# Minibinder variants against a Bacillota LytTR-type protein

The target is an HTH LytTR-type domain-containing protein from Bacillota.

Target sequence: MKLTILQDDAIAEDEIIIRTATRHPRLERLIDLIKQYSITLKAYHNNREYYLPIETIYYIESVDGITYLITEKDSLLCRMSLREIEDSVQHTSFCRISKHMIVNTAHLKAVESYANHRLLLVLKNDDKVLVNRNYVEHLKKQIKKL

Starting binder: MDENRILSDSEALAMFRPLDVAVDHMPPDAPTGPYFAEVDRLERRFKRGVADDDVREQLLIRLGVVRERVEAVEAAQ

Predicted structure:
């Protein structure tokens, strides 16, 4: 892979240009990571407001209308619904895996079969998240890009 | 309080999070017994009932991960 960096003081917005003959799986993963890098979510922890880069998020959980953004070692409160977050992270490595959870497949370490036609995802921080049956085919489509 | 009642999803999560945080910050020379006892206590409590079966099952999986983390600390002592 060749990297060329061109500096142009006249541009108003930074550009990333990918020239390829074939969009192979490792390139698709790089494109997904680039998309995530430009997106932040507003989060709250210890009465502080954060603009959290979504690449730091391992998964998102919503329980009783309360949404948590789970990073490597912390959980942060988010005032957005799971639906609103899903829309904000469209076309990234984020994938809905149940009515309660969205996972960032960029942090996926392993996939295991689990009872009742489900999958158990092992994340790079060793957390485990369950993919419910109705979401398995959607997840499989997403992880084909890895 | 009724120890046999079904926990709401947020009650169950609120019971789990302090243990999760405590294990993430567990000193390498800490006595492991109290951590295993809390894992066992929460496992029994969540098996009695949590309002949403998916939340309950996910919490039981998380408790398994927490147990493995405590075991790893114990093995390194």
């Amino acid at each position: 892979m060749k990297l060329t960096i061109l500096q142009d003081d006249a541009i108003a917005e930074d550009e990333i240009i990918i020239r390829t003959a074939t969009r192979h799986p490792r390139l698709e993963r790089l494109i997904d990571l680039i998309k995530q890098y430009s997106i932040t979510l507003k989060a709250y922890h210890n009465n502080r407001e954060y603009y959290l880069p979504i690449e730091t998020i391992y998964y998102i959980e919503s329980v009783d209308g309360i949404t948590y953004l789970i990073t490597e070692k912390d959980s942060l409160l988010c005032r957005m619904s799971l639906r609103e977050i899903e829309d904000s992270v469209q076309h990234t490595s984020f994938c809905r895996i149940s009515k309660h959870m969205i996972v960032n497949t960029a942090h996926l370490k392993a996939v295991e079969s689990y009872a009742n036609h489900r999958l158990l995802l092992v994340l790079k921080n060793d957390d485990k998240v369950l993919v419910n049956r109705n979401y398995v085919e959607h997840l499989k489509k997403q992880i084909k890009k890895l | 309080m009724d120890e046999n009642r079904i926990l709401s999803d947020s009650e169950a999560l609120a019971m789990f999070r302090p243990l999760d945080v405590a294990v993430d910050h567990m000193p390498p020379d800490a006595p492991t017994g109290p951590y295993f006892a809390e894992v066992d206590r929460l496992e029994r409590r969540f098996k009695r009932g949590v309002a949403d079966d998916d939340v309950r099952e996910q919490l039981l999986i998380r408790l398994g991960v927490v147990r493995e983390r405590v075991e790893a600390v114990e093995a390194a002592q």

All structures and effects described here come from computation, and none has been measured in an experiment.

## Charges around the rim

Round 1 makes E57K in helix 3 of the starting design, and the variant is predicted to bind far more weakly. The glutamate forms a salt bridge with target R118, whereas lysine sets a positive charge beside that arginine, probably turning attraction into repulsion. The start remains the template, the best design so far, on which each new edit is made.

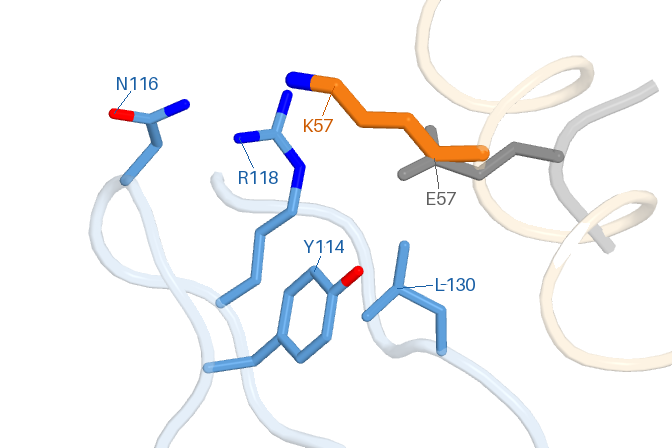
Binder edit E57K, with the old side chain in gray, the new one in orange, and target Y114, N116, R118 and L130 in blue. Only one of the repeated predictions is pictured each time, with dashes for its possible hydrogen bonds; the text follows the consensus of the predictions, so the two can differ.

With D24K in helix 1, round 2 sends computed binding sharply up. The aspartate has no lasting contact, but lysine lies against target K73 and forms a salt bridge with target D127. That pairing likely explains the gain, even though binder D20 also ends up near the like charge of D127. D24K enters the template.

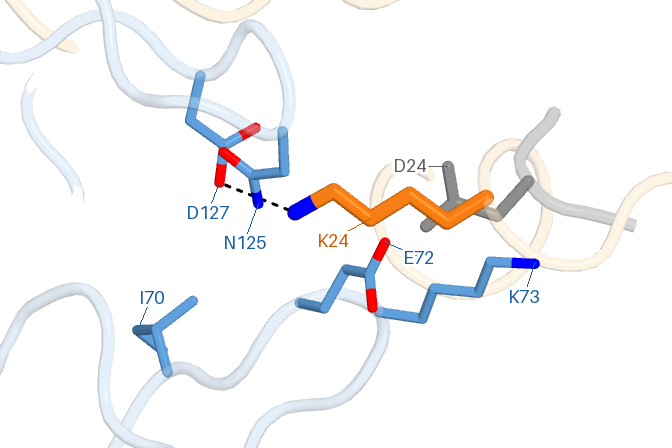
D24K beside target I70, E72, K73, N125 and D127.

Round 3 combines D9N and V21T in helix 1, and the pair is predicted to bind more tightly. Asparagine keeps the contact with target V63 and replaces a close approach of like charges with a hydrogen bond to target D64. Residue 21 only grazes the target before and after. Relief of repulsion seems the better explanation, but neither edit is tested alone. Both are carried forward.

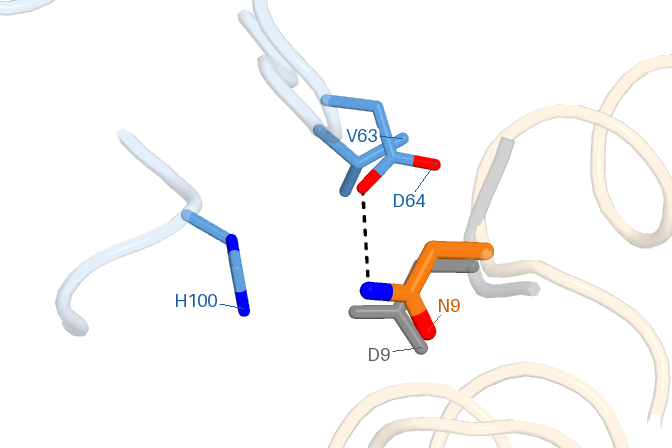
D9N near target V63, D64 and H100.

## Helix 1 along the strands and the K73 loop

In round 4, R17E in helix 1 comes with E68A in helix 3, and computed binding goes down. Arginine 17 rests on target Y68; glutamate hydrogen-bonds to target S75 instead, but sits near the acidic target E61. Alanine 68 gives up only a glancing contact with target K128. Repulsion from E61 is a plausible cause, though the two effects cannot be separated.

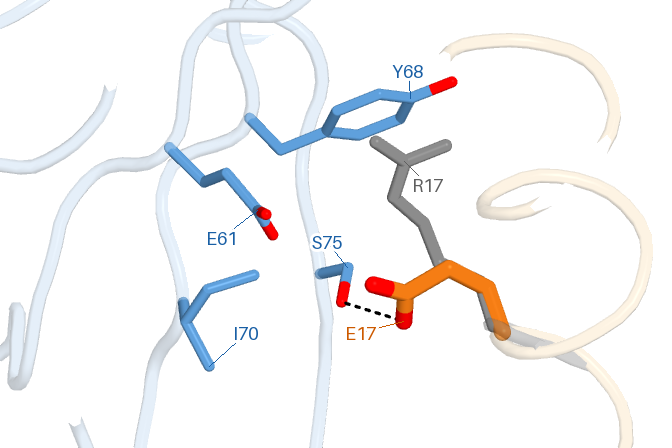
R17E among target E61, Y68, I70 and S75.

L13Y, in round 5, leaves computed binding about level. Both side chains reach from helix 1 to cover target E61 and V63, and tyrosine adds a hydrogen bond to E61. That bond may merely repay the cost of taking polar groups out of water. The template keeps leucine.

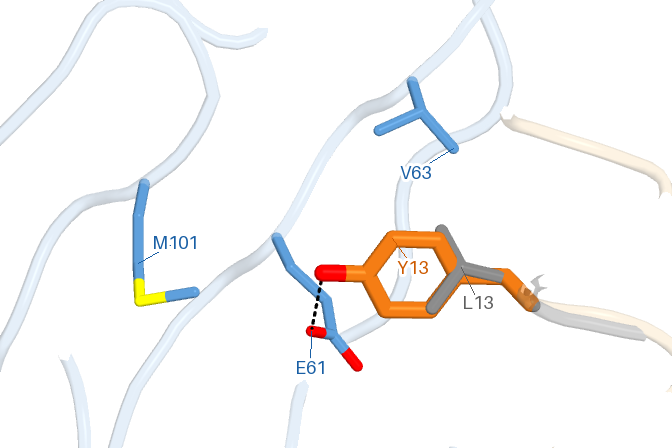
L13Y with target E61, V63 and M101.

Round 6 tries H25N farther along the helix, with no appreciable change in computed binding. Histidine leans on target K73 and hydrogen-bonds to target D74, while asparagine bonds to the K73 backbone. Binder N9 also loses its hydrogen bond to target D64, suggesting that these particular bonds are replaceable. H25 stays.

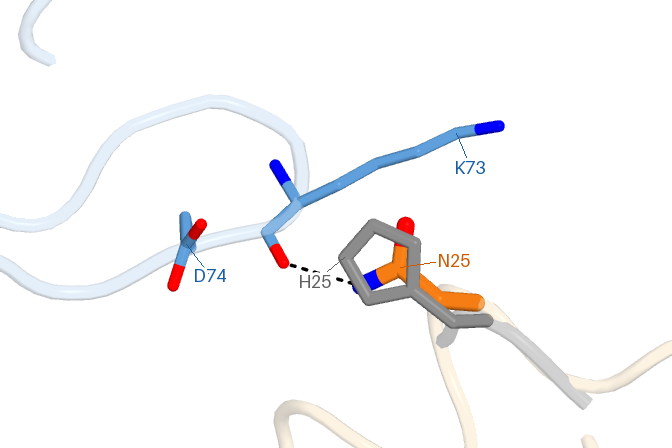
H25N next to target K73 and D74.

Round 7 pairs K24R with R62Q in helix 3, and computed binding holds steady. Arginine 24 preserves the contact with target K73 and the salt bridge to D127, adding a hydrogen bond to the target E72 backbone. Residue 62 trades its hydrogen bond to target Y59 and salt bridge to E61 for hydrogen bonds to target D127 and the K128 backbone. The edits may be individually neutral or may cancel, and neither is kept.

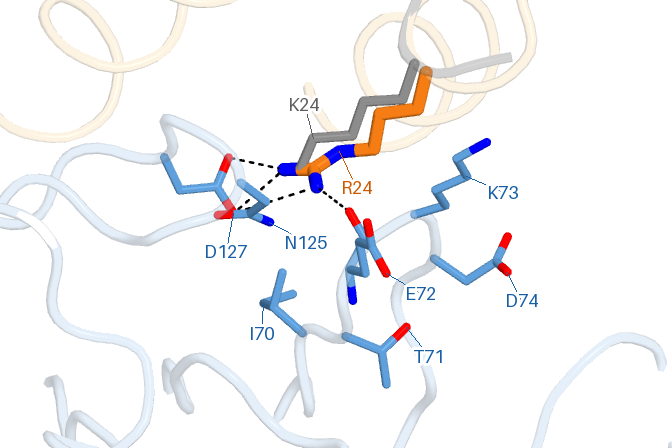
K24R alongside target I70 through D74, N125 and D127.

## The faces of the binder helices

Round 8 introduces I61K and R69K in helix 3, and computed binding goes down steeply. In the template, I61 nestles among target Y114, L120, K128 and L130, while R69 forms a salt bridge with target D127 and hydrogen-bonds to the N125 backbone. The variant cannot be placed reliably, so its contacts are unknown. Burying a charge in that largely nonpolar patch is probably costly, although R69K may contribute.

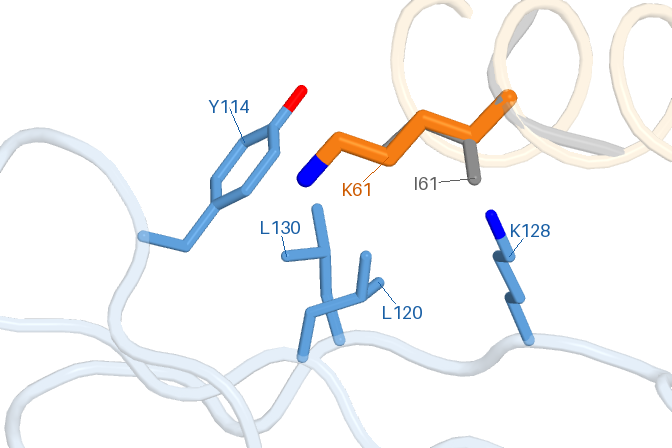
I61K, with the variant laid onto the template's pose, among target Y114, L120, K128 and L130.

The round 9 variant, L13R with V65E, is predicted to bind much more weakly. Arginine 13 keeps leucine's contact with target V63, forms a salt bridge with E61, and reaches Y68 and S75. On helix 3, residue 65 leaves target K128 for D126, bringing its new negative charge near target D127. Binder N9, S10 and R17 all lose packing. Repulsion, a disturbed helix 1, or both could outweigh the new contacts.

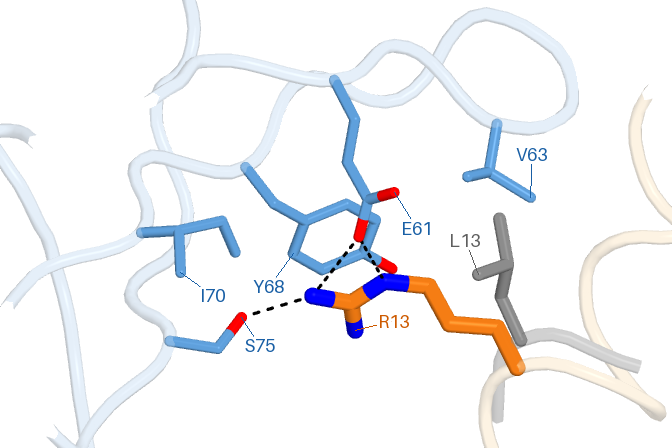
L13R facing target E61, V63, Y68, I70 and S75.

Computed binding is essentially unmoved by K47R in round 10. This position lies on helix 2, where neither side chain makes a sustained contact with the target, so the template is unchanged.

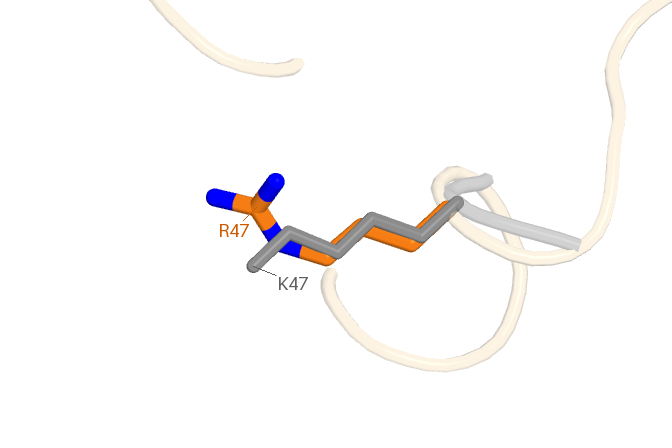
K47R, with no target residue near enough to draw.

Round 11 makes K24R together with I61R, and computed binding goes far down. No dependable bound arrangement emerges to show what becomes of the salt bridge from K24 or the packing around I61. Since K24R is tolerated in round 7, albeit with a different partner, suspicion falls on placing a charge at 61, as in round 8.

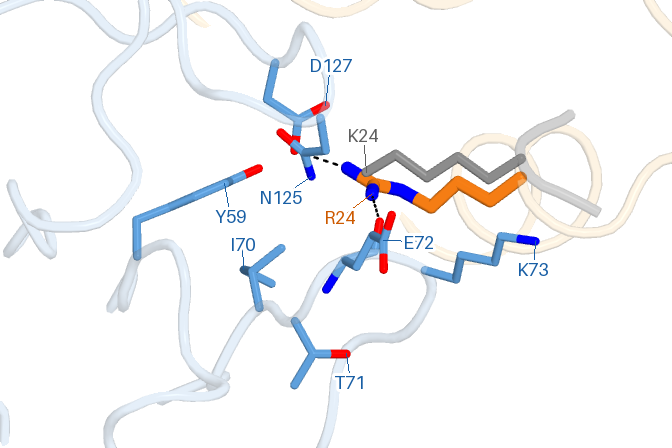
K24R with target residues including Y59, E72, K73 and D127.

## Around target Y59 and K128

With R17Y and R62M, the round 12 design is predicted to bind more tightly. Where arginine 17 rests on target Y68, tyrosine spreads across Y68, I70 and S75 and hydrogen-bonds to target Y59 and E61. Residue 62 gives up those same polar partners, and as methionine lies against target D127 and K128. The tyrosine appears to take over the polar role of R62 while both positions gain packing, so the credit belongs to the pair. Both join the template.

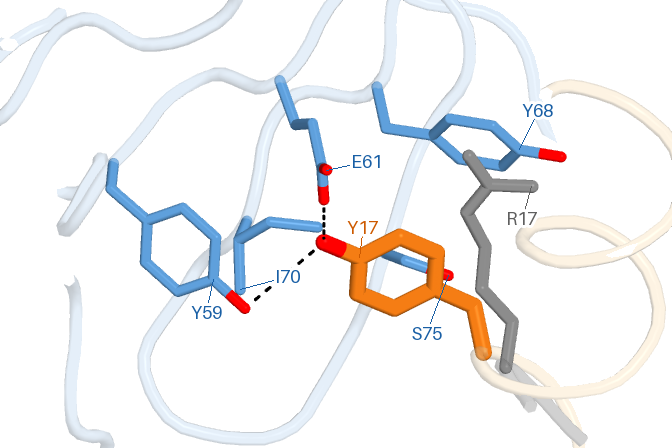
R17Y amid target Y59, E61, Y68, I70 and S75.

Round 13 puts V65D and R69E on helix 3, and the result is predicted to bind far more weakly. The template's V65 touches target K128, and its R69 pairs with target D127. The variant has no trustworthy placement, but acids here would face target D126 and D127. Repulsion is a reasonable inference, and it fits round 9 too.

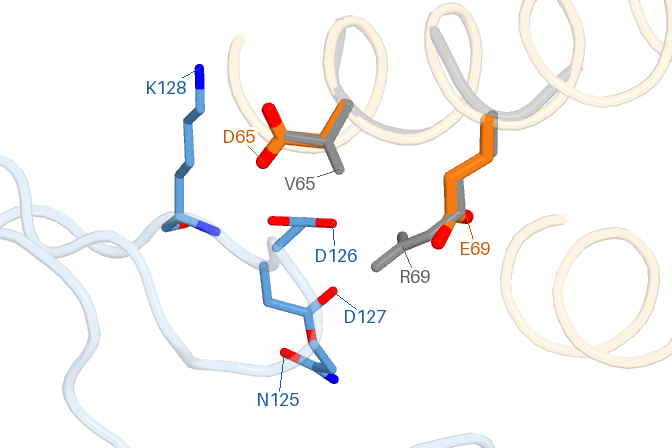
R69E and V65D, with the variant laid onto the template's pose, beside target N125, D126, D127 and K128.

## The D64 loop, the K128 strand and D74

S10Q in round 14 makes little difference to computed binding. Serine, early in helix 1, touches and hydrogen-bonds to target D64. Glutamine bonds to the D64 backbone and extends to target I66, but binder N9 loses a backbone hydrogen bond to D64. The exchange looks roughly even, and serine stays.

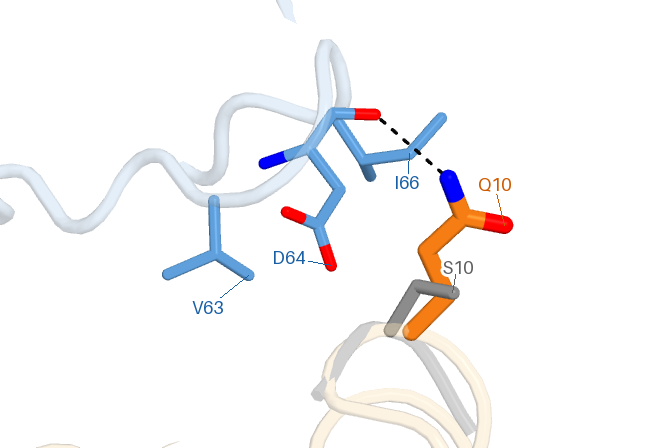
S10Q near target V63, D64 and I66.

Round 15 shortens a helix 3 side chain with Q58N, and computed binding stays about the same. Glutamine touches target M101 and hydrogen-bonds to the backbone of target K128 and L130. Asparagine scarcely reaches the surface, and binder I61 and M62 lose some packing, though Y17 gains some on target Y59. The contacts do not explain why this costs so little. Q58 is retained.

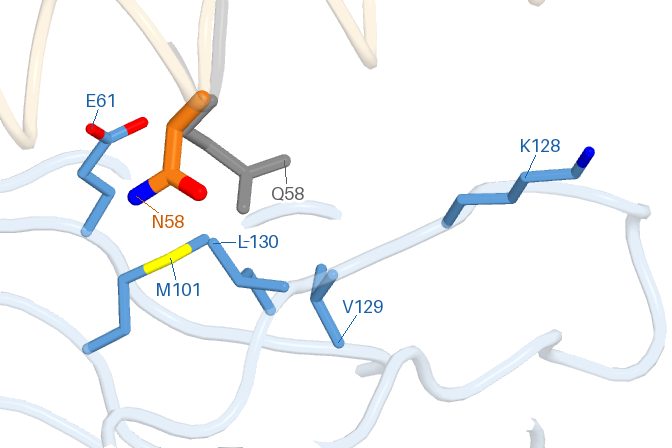
Q58N with target E61, M101, K128, V129 and L130.

After V65A in round 16, the design is predicted to bind about as tightly as the template. Alanine still touches target K128, while other contacts are both gained and lost. Valine's extra bulk seems dispensable, though the template keeps it.

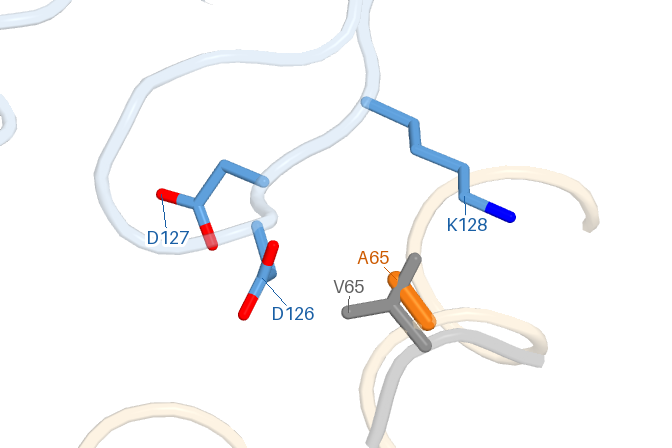
V65A beside target D126, D127 and K128.

Round 17 tests T21R on helix 1, and computed binding shows no clear shift. Threonine only brushes target K73, D74 and S75, whereas arginine lies against D74 and forms a salt bridge with it. Competition from water and the cost of ordering a long side chain may offset that bridge. The edit is not carried forward.

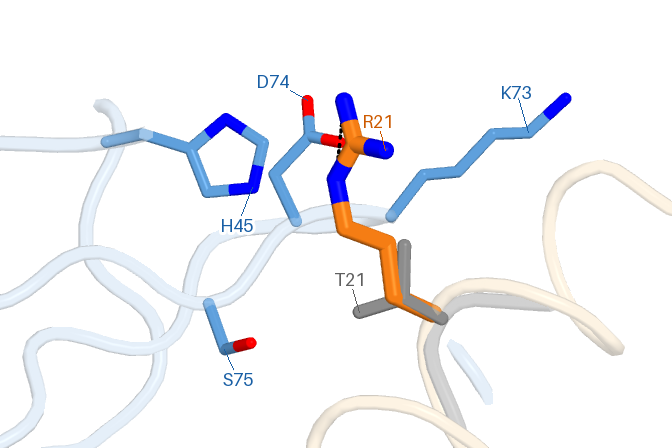
T21R near target H45, K73, D74 and S75.

## The whole interface

The best design is the template from round 12, carrying D9N, R17Y, V21T, D24K and R62M. Its interface is modelled with confidence, and it is predicted to bind far more tightly than the start.

Final binder: MDENRILSNSEALAMFYPLDTAVKHMPPDAPTGPYFAEVDRLERRFKRGVADDDVREQLLIMLGVVRERVEAVEAAQ

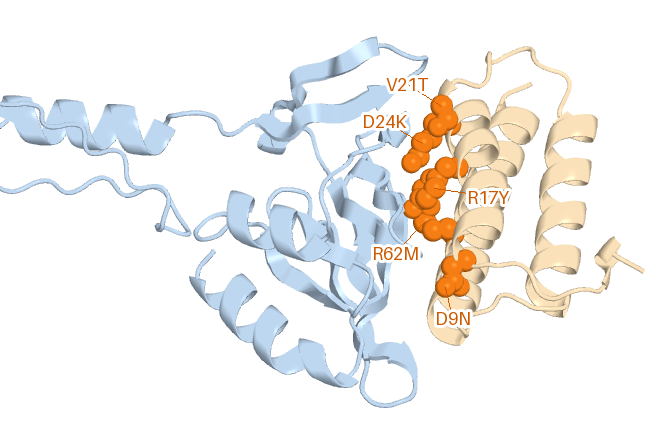
The final complex, with the target in pale blue, the binder in pale orange, and side chains that differ from the start as orange spheres.

On binder helix 3, the predictions favor an acid at 57 to meet target R118 and a hydrophobic residue at 61 for target Y114, L120 and L130. They also favor a small nonpolar residue at 65 against target K128 and arginine at 69 beside target D127, though the losses at 61, 65 and 69 all come from paired edits.

On helix 1, they favor a positive charge at 24 for target D127 and probably a neutral amide at 9 beside target D64. Tyrosine at 17, together with methionine at 62 on helix 3, suits the surface from target Y68 across to K128. Binder positions 10, 13, 21, 25, 47 and 58 each tolerate an alternative, and an extra hydrogen bond or salt bridge does not necessarily raise computed binding.

What the predictions disfavor is mostly misplaced charge: a base at binder 57 or 61, or an acid facing target E61, D64, D126 or D127.